Interviewer: The surface in question belongs to a bacterial RNA methyltransferase: a helix bearing hydrophobic and charged side chains, and the loops beside it. A 94-residue minibinder covers it.

The target sequence is: MADLYLALLHHPVYDKNGAVVTTAVTNMDVHDLGRLARTYEVRAVYVATPVPTLRRLVDRIMRHWDTGPGATYNHTRKEALALVRLSTDLDAAIADIEREAGVLPRLIATTAREGGRRLSSTEFRRRLAEPGRPELLILGTGWGLTEDVIGRADDVLEPIRGVSGWNHLSVRSAAAIILDRARGDR

The starting binder is: MKGIKMQIFPLSHEDRQAILIEIEDENGDVEKLDKEAKKIVKVAKKFAKENGVSVQVEVFKDKDEETGKPFRIIQIIVENAEELAEIIKKELGQ

The predicted pose of the binder on its target:
Amino acid sequence: MADLYLALLHHPVYDKNGAVVTTAVTNMDVHDLGRLARTYEVRAVYVATPVPTLRRLVDRIMRHWDTGPGATYNHTRKEALALVRLSTDLDAAIADIEREAGVLPRLIATTAREGGRRLSSTEFRRRLAEPGRPELLILGTGWGLTEDVIGRADDVLEPIRGVSGWNHLSVRSAAAIILDRARGDR
Amino acid sequence: MKGIKMQIFPLSHEDRQAILIEIEDENGDVEKLDKEAKKIVKVAKKFAKENGVSVQVEVFKDKDEETGKPFRIIQIIVENAEELAEIIKKELGQ
Repeated sequence: MADLYLALLHHPVYDKNGAVVTTAVTNMDVHDLGRLARTYEVRAVYVATPVPTLRRLVDRIMRHWDTGPGATYNHTRKEALALVRLSTDLDAAIADIEREAGVLPRLIATTAREGGRRLSSTEFRRRLAEPGRPELLILGTGWGLTEDVIGRADDVLEPIRGVSGWNHLSVRSAAAIILDRARGDR
Repeated sequence: MKGIKMQIFPLSHEDRQAILIEIEDENGDVEKLDKEAKKIVKVAKKFAKENGVSVQVEVFKDKDEETGKPFRIIQIIVENAEELAEIIKKELGQ
């Protein structure tokens, strides 16, 4: 099977007005993505932001996850969070993958927007099941990845569609659906 | 507050705004840091109440690995967070 990596970009992404912004990171985002990575054999999840204080926050989440009520917590959480990595930007994540894998990863962007060439979930699943280049799935928070980031990708994954046509899932929900389609037990 | 260094970063969160605040004390005084963090939280909650909006505030406590100095990070998600940032700068900043 090809190695699968995830990058969660907090910058650059759009806000609702089309401005390029940096988004917040929540405790739940870090924890849920780490658990998803463990479940679907994602090699690492890169949390990418240029804001140093935000990287400190994520690092604190990763190191002190088990400080909740009751002193004896939950090594499973630590194992999941060991898959979370910090980077300053997408390029740093790509470079880290190349260093680890010996080859540049294939870049797979995500978008809620229609149009253009799309990689189907079925094709993505099939490709991941075979030996090959590492695959980097790039997720955007906020109103999604900028066009510059999408333009760098080798593929753009088809959007998630429900029966209603409404398409505004949280990044955690989108990641779960994408990963289950790509590497679920069916 | 005197001896408290504060940095404030504007962020976005879904369809709302956010700010990320880092504070540290020049002498590493944990009690002083915790008091300042509580002041920031109080200002944020007052702002939200006065503007009739919801607010989410989280406070993170940690130490710099290299220097051993404690710091606090306060993340605030609220509508009009830019205005809140200016209030915090005026009332609590340098």

How do they meet?

Designer: The binder's strands lie across target Thr53, Leu54, Arg56, Leu57 and Arg60, while a binder loop runs along target Val21 to Ala24. All structures and outcomes here are computed, and none of these binders has been made or measured. Each trial mutates the best binder so far, called the template.

Interviewer: The first trial changes His13 to Phe, Leu20 to Glu and Glu22 to Asp. What happens?

Designer: His13 grazes target Ala24 and Thr26, Leu20 rests on target Thr53 and Leu54, and Glu22 hydrogen-bonds to target Thr53 and pairs with Arg56. Predicted affinity decreases sharply, and no reliable pose emerges. Placing a charge beside target Leu54 while shortening a salt-bridging side chain may be costly.

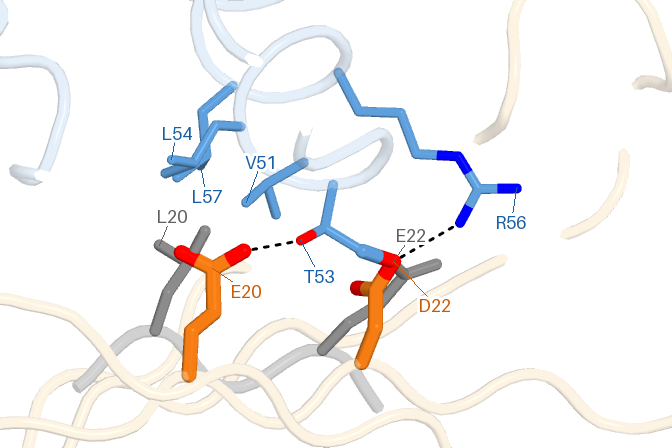
Leu20 to Glu and Glu22 to Asp near target Thr53, Leu54 and Arg56, with old side chains gray, new ones orange and target residues blue. These views use one predicted model apiece and draw its polar contacts as dashes; the text counts only contacts that most of the models share.

Interviewer: What about Ser12 to Gln, Asp62 to Glu and Phe71 to Arg?

Designer: Ser12 makes backbone hydrogen bonds with target Thr22 and Ala24, Asp62 pairs with target Arg63, and Phe71 lies against target Arg56. Computed binding goes down. Gln12 keeps the backbone bonds, but Arg71 brings positive charge near target Arg56, which now pairs with binder Glu62 instead of Asp64. Repulsion plausibly contributes.

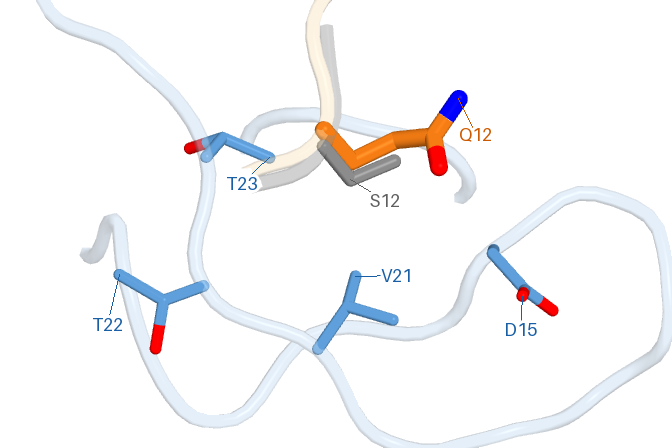
Ser12 to Gln beside target Asp15, Val21, Thr22 and Thr23.

Interviewer: And Ser12 to Gly with Phe60 to Tyr?

Designer: Besides its backbone bonds, Ser12 touches target Val21, while Phe60 covers target Leu57 and Arg60. Predicted binding is stronger, and this becomes the template. Tyr60 also reaches target Ile61 and Thr67. The pose shifts, Gly12 gives up the backbone bonds, and binder Phe9 gains target Thr22, Ala24 and Leu54. Broader aromatic packing may outweigh the lost bonds, though neither mutation can be credited alone.

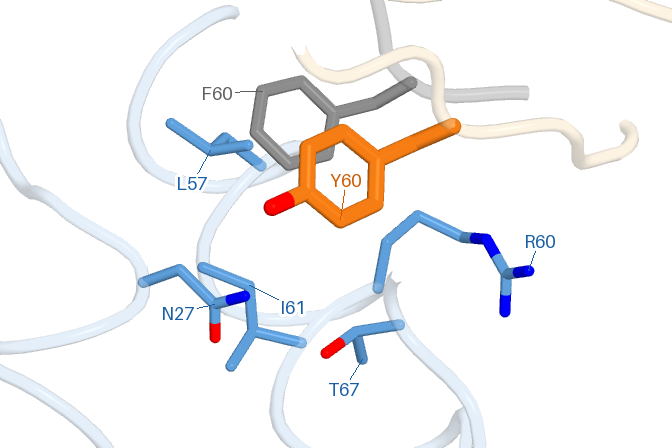
Phe60 to Tyr among target Leu57, Arg60, Ile61 and Thr67.

Interviewer: How do Leu11 to Phe and Asp64 to Glu fare?

Designer: Leu11 contacts target Ala24, and Asp64 forms a salt bridge with target Arg56. The modelled interaction gets much weaker, with no dependable placement of the binder. Both replacements keep their chemical character but are larger, so crowding is a possibility.

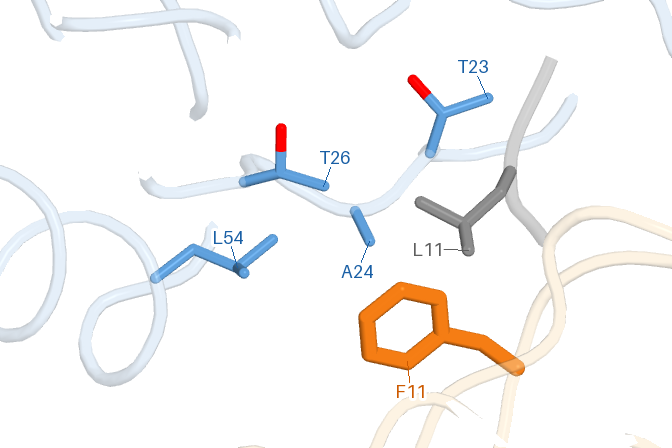
Leu11 to Phe, laid onto the template's pose, near target Thr23, Ala24, Thr26 and Leu54.

Interviewer: What comes of Asp64 to Gln and Gln75 to His?

Designer: Asp64 has that bridge to target Arg56, and Gln75 hydrogen-bonds to the backbone of target Val25. The variant comes out behind in the prediction. Gln64 has no lasting contact, and His75 leans on target Leu57 without the hydrogen bond. That packing probably fails to repay the lost polar links.

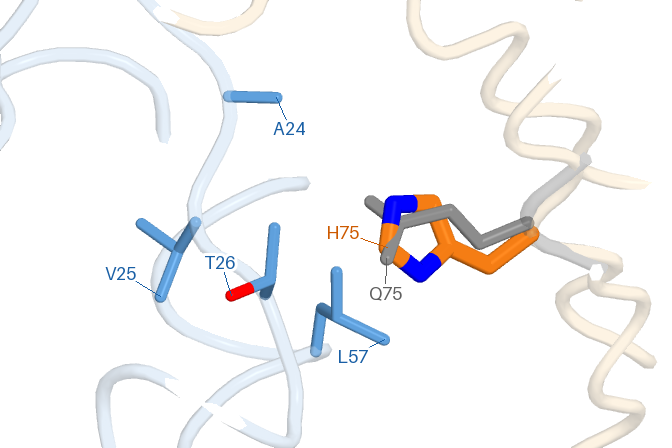
Gln75 to His near target Ala24, Val25, Thr26 and Leu57.

Interviewer: Suppose the mutations are Phe9 to Tyr and Asp62 to Glu?

Designer: Phe9 nestles between the target's Thr22 to Ala24 loop, Val51 and Leu54. Asp62 now pairs with target Arg60, close to Asp59. Predicted affinity decreases steeply, leaving the pose uncertain. A hydroxyl may be hard to bury in Phe9's largely nonpolar niche, although the longer acid could also matter.

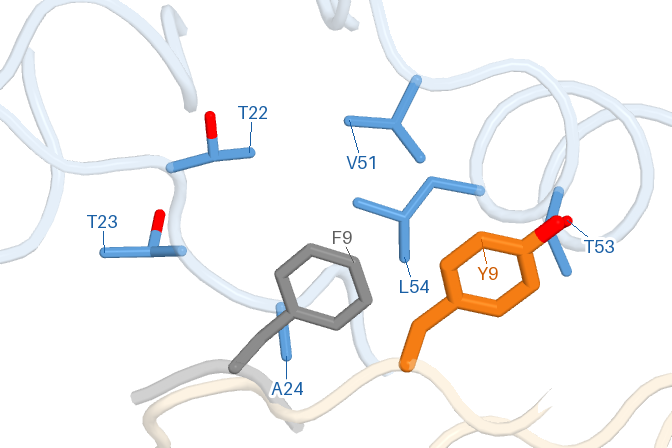
Phe9 to Tyr, laid onto the template's pose, among target Thr22, Ala24, Val51 and Leu54.

Interviewer: What about Lys5 to Gly, Leu11 to Asp and Glu22 to Gln?

Designer: Lys5 brushes target Thr53, Leu11 meets target Ala24, and Glu22 engages target Thr53 and Arg56. Computed binding goes down a long way. Gly5 loses contact, Asp11 only skims target Thr26, and Gln22 offers target Arg56 a hydrogen bond in place of a salt bridge. Lost packing and charge pairing probably add up, and glycine may loosen the strand.

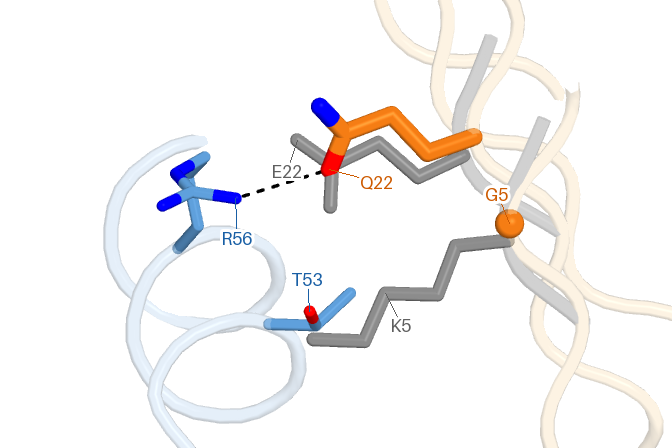
Glu22 to Gln and Lys5 to Gly opposite target Thr53 and Arg56.

Interviewer: And Leu20 to Phe, Tyr60 to Leu and Asp62 to Glu?

Designer: Leu20 sits on target Thr53 and Leu54, Tyr60 spans target Leu57, Arg60, Ile61 and Thr67, and Asp62 pairs with target Arg60. Predicted binding is far weaker, without a trustworthy pose. Adding bulk in one place and removing it in another could spoil the fit along the helix.

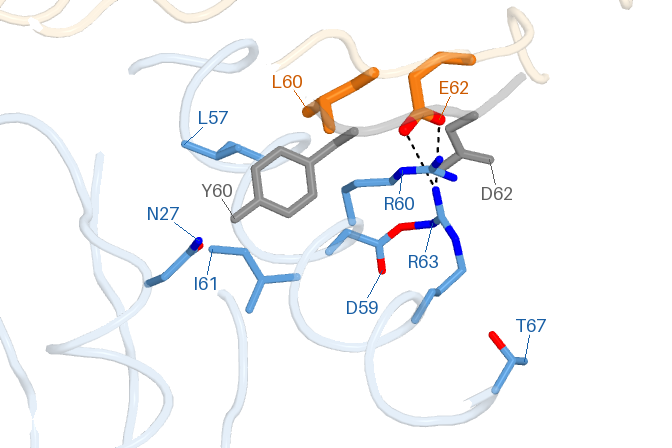
Tyr60 to Leu and Asp62 to Glu near target Leu57, Asp59, Arg60 and Ile61.

Interviewer: Where do Gly12 to Leu and Asp62 to Asn lead?

Designer: Gly12 lightly touches target Gly142 and Trp143, and Asp62 has its bridge to target Arg60. The modelled interaction gets weaker. Leu12 restores the backbone bonds to target Thr22 and Ala24, but the pose moves and binder Phe9 loses both those residues and target Leu54. Asn62 forms no salt bridge. Phe9's seating may be worth more than the backbone bonds, though the lost charge clouds that reading.

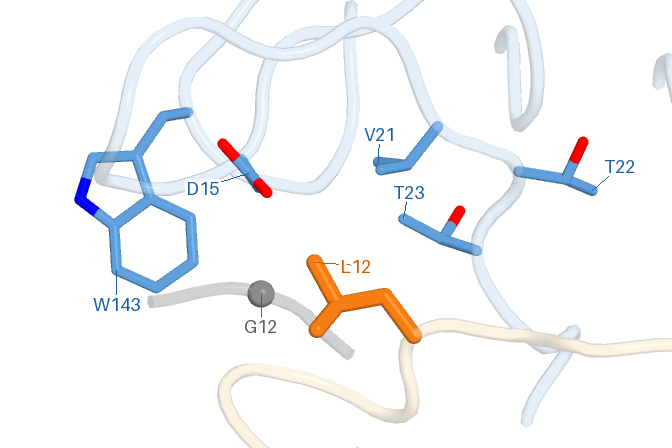
Gly12 to Leu, with the old binder laid onto the new pose, near target Asp15, Val21, Thr23 and Trp143.

Interviewer: What do Glu58 to Lys and Asp62 to Glu do?

Designer: Glu58 hydrogen-bonds to target Asn27, while Asp62 pairs with target Arg60. This variant comes out far behind in the prediction. Lys58 scarcely reaches target Asn27, Glu62 keeps the bridge, and binder Tyr60 slips off target Ile61. The missing hydrogen bond and looser packing are plausible causes.

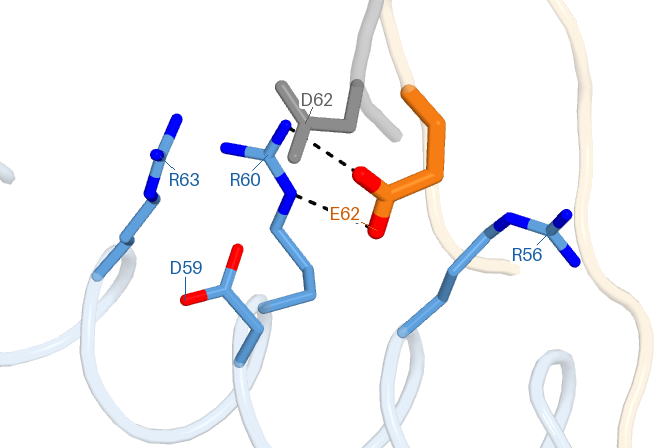
Asp62 to Glu among target Arg56, Asp59, Arg60 and Arg63.

Interviewer: How about Gln7 to Glu and Glu65 to Lys?

Designer: Gln7 just grazes target Val51 and Thr53, and Glu65 has no consistent partner. Predicted affinity increases, so both mutations join the template. Glu7 remains peripheral, Lys65 sits near the like charge of target Arg63, and binder Asp62 loses its bridge to target Arg60. These contacts do not explain the gain.

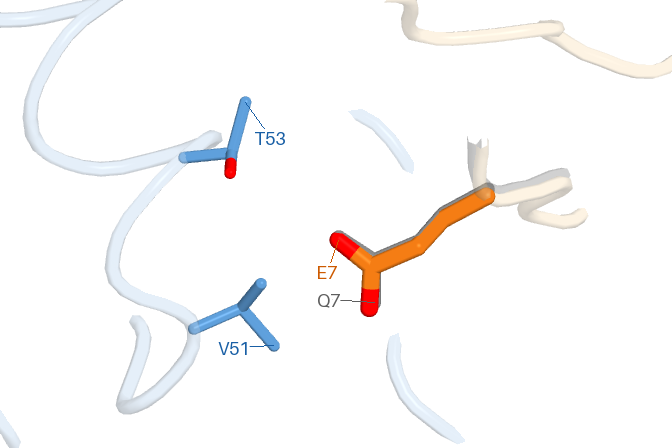
Gln7 to Glu beside target Val51 and Thr53.

Interviewer: What follows from Leu20 to Gln, Glu36 to Lys and Arg72 to Tyr?

Designer: Only Leu20 steadily touches the target, at Thr53 and Leu54. Computed binding goes up, and all three are carried forward. Gln20 stays against target Leu54, while the other two still lack partners. Target Thr53 now hydrogen-bonds to binder Glu7 instead of Glu22 and meets binder Lys5, while binder Asp64 loses its salt bridge. The rearrangement may help, but no single mutation's share is clear.

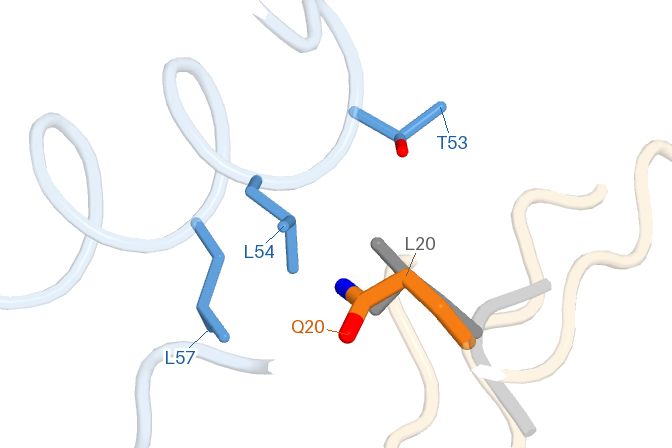
Leu20 to Gln facing target Thr53, Leu54 and Leu57.

Interviewer: And Tyr60 to Asp with Lys61 to Trp?

Designer: Tyr60 covers target Leu57, Arg60 and Ile61, and Lys61 bonds to target Arg60 through its own backbone. Predicted binding is much weaker. Trp61 preserves that bond and Asp60 gains a salt bridge to target Arg60, but abandons the two hydrophobic neighbours. A charge pair seems a poor substitute for the ring.

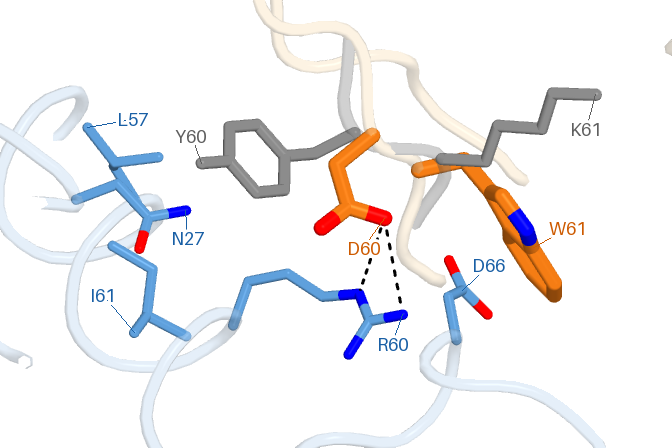
Tyr60 to Asp and Lys61 to Trp near target Leu57, Arg60 and Ile61.

Interviewer: What happens with Phe9 to Val and Gln20 to His?

Designer: Phe9 contacts target Thr22, Ala24, Val51 and Leu54, and Gln20 shares that leucine. Predicted affinity decreases greatly. Val9 reaches only target Thr23 and Ala24, and His20 turns to target Leu57. Valine is probably too short to join loop and helix.

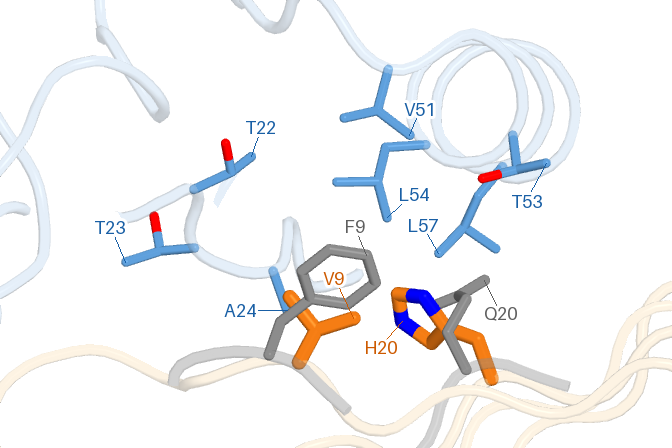
Phe9 to Val and Gln20 to His near target Thr23, Ala24, Leu54 and Leu57.

Interviewer: What of Glu7 to Val and His13 to Phe?

Designer: Glu7 hydrogen-bonds to target Thr53. His13 now bonds to the backbones of target Gly142 and His168 and rests against Trp143. Computed binding is essentially unchanged, and the template stays. Val7 loses contact, but binder Gln20 takes up bonding to target Thr53, and Phe13 lies against target Trp143, His168 and Leu169. The new contacts may offset the lost ones.

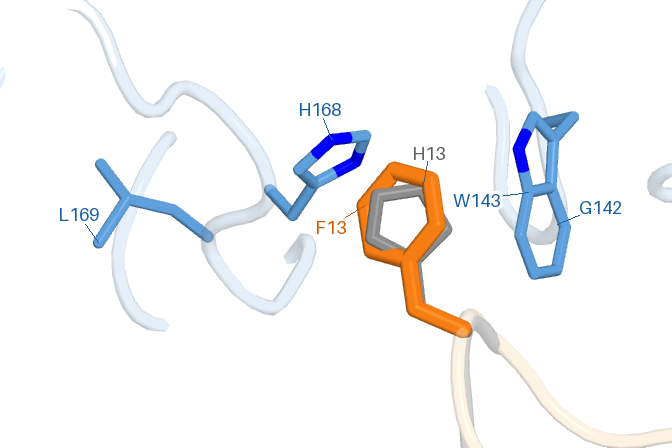
His13 to Phe among target Gly142, Trp143, His168 and Leu169.

Interviewer: And Phe9 to Lys with Val59 to Ile?

Designer: Phe9 occupies its niche between the target's loop and helix, while Val59 has no regular contact. The modelled interaction gets far weaker. Lys9 retains only target Ala24, Ile59 adds no contact, and binder Gln20 leaves target Leu54. Trading the ring for a charged chain is the likelier cause.

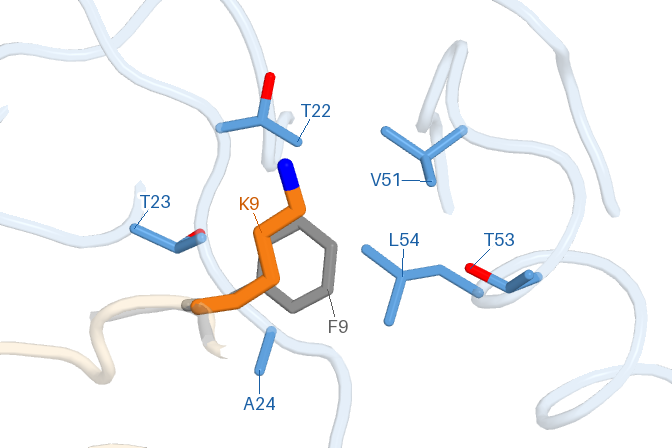
Phe9 to Lys near target Thr22, Ala24, Val51 and Leu54.

Interviewer: Which design is best overall?

Designer: The one carrying Gln7 to Glu, Ser12 to Gly, Leu20 to Gln, Glu36 to Lys, Phe60 to Tyr, Glu65 to Lys and Arg72 to Tyr. Its predicted binding is far stronger than the starting binder's, and its interface is modelled with confidence.

Its sequence is: MKGIKMEIFPLGHEDRQAIQIEIEDENGDVEKLDKKAKKIVKVAKKFAKENGVSVQVEVYKDKDKETGKPFYIIQIIVENAEELAEIIKKELGQ

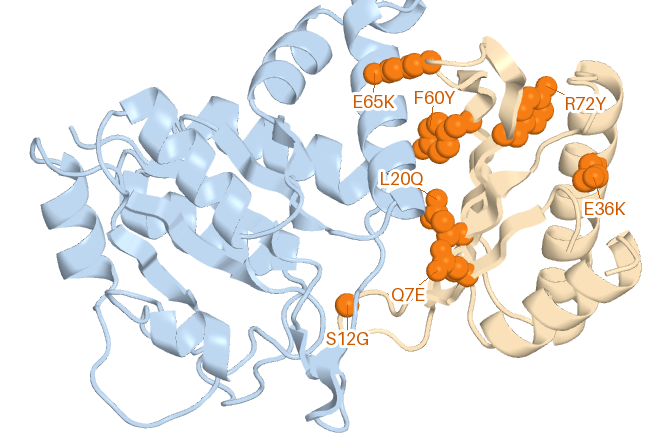
The whole final complex, with the target pale blue, the binder pale orange and side chains that differ from the start as orange spheres.

Interviewer: So what does this target want from a binder?

Designer: The mutations come in groups, so each preference is an inference. The predictions favor two aromatic anchors: Phe9 between target Thr22, Ala24, Val51 and Leu54, and Tyr60 across target Leu57, Arg60 and Ile61. They favor acids facing the helix's arginines, Glu22 for target Arg56 and Asp62 for target Arg60 or Arg63. Binder Phe71 and Ile73 add nonpolar packing along that helix, and binder Gln75 reaches the backbone of target Val25. Glycine appears to suit binder position 12 and glutamine position 20, while position 13 can accommodate histidine or phenylalanine.

The predictions disfavor designs that shrink, charge or hydroxylate binder Phe9, remove the ring at position 60, put an acid or a ring at 11 or 20, or shorten or neutralize Glu22. The same goes for those that lengthen or neutralize binder Asp62, reverse the charge at 58, or set an arginine at 71 against target Arg56.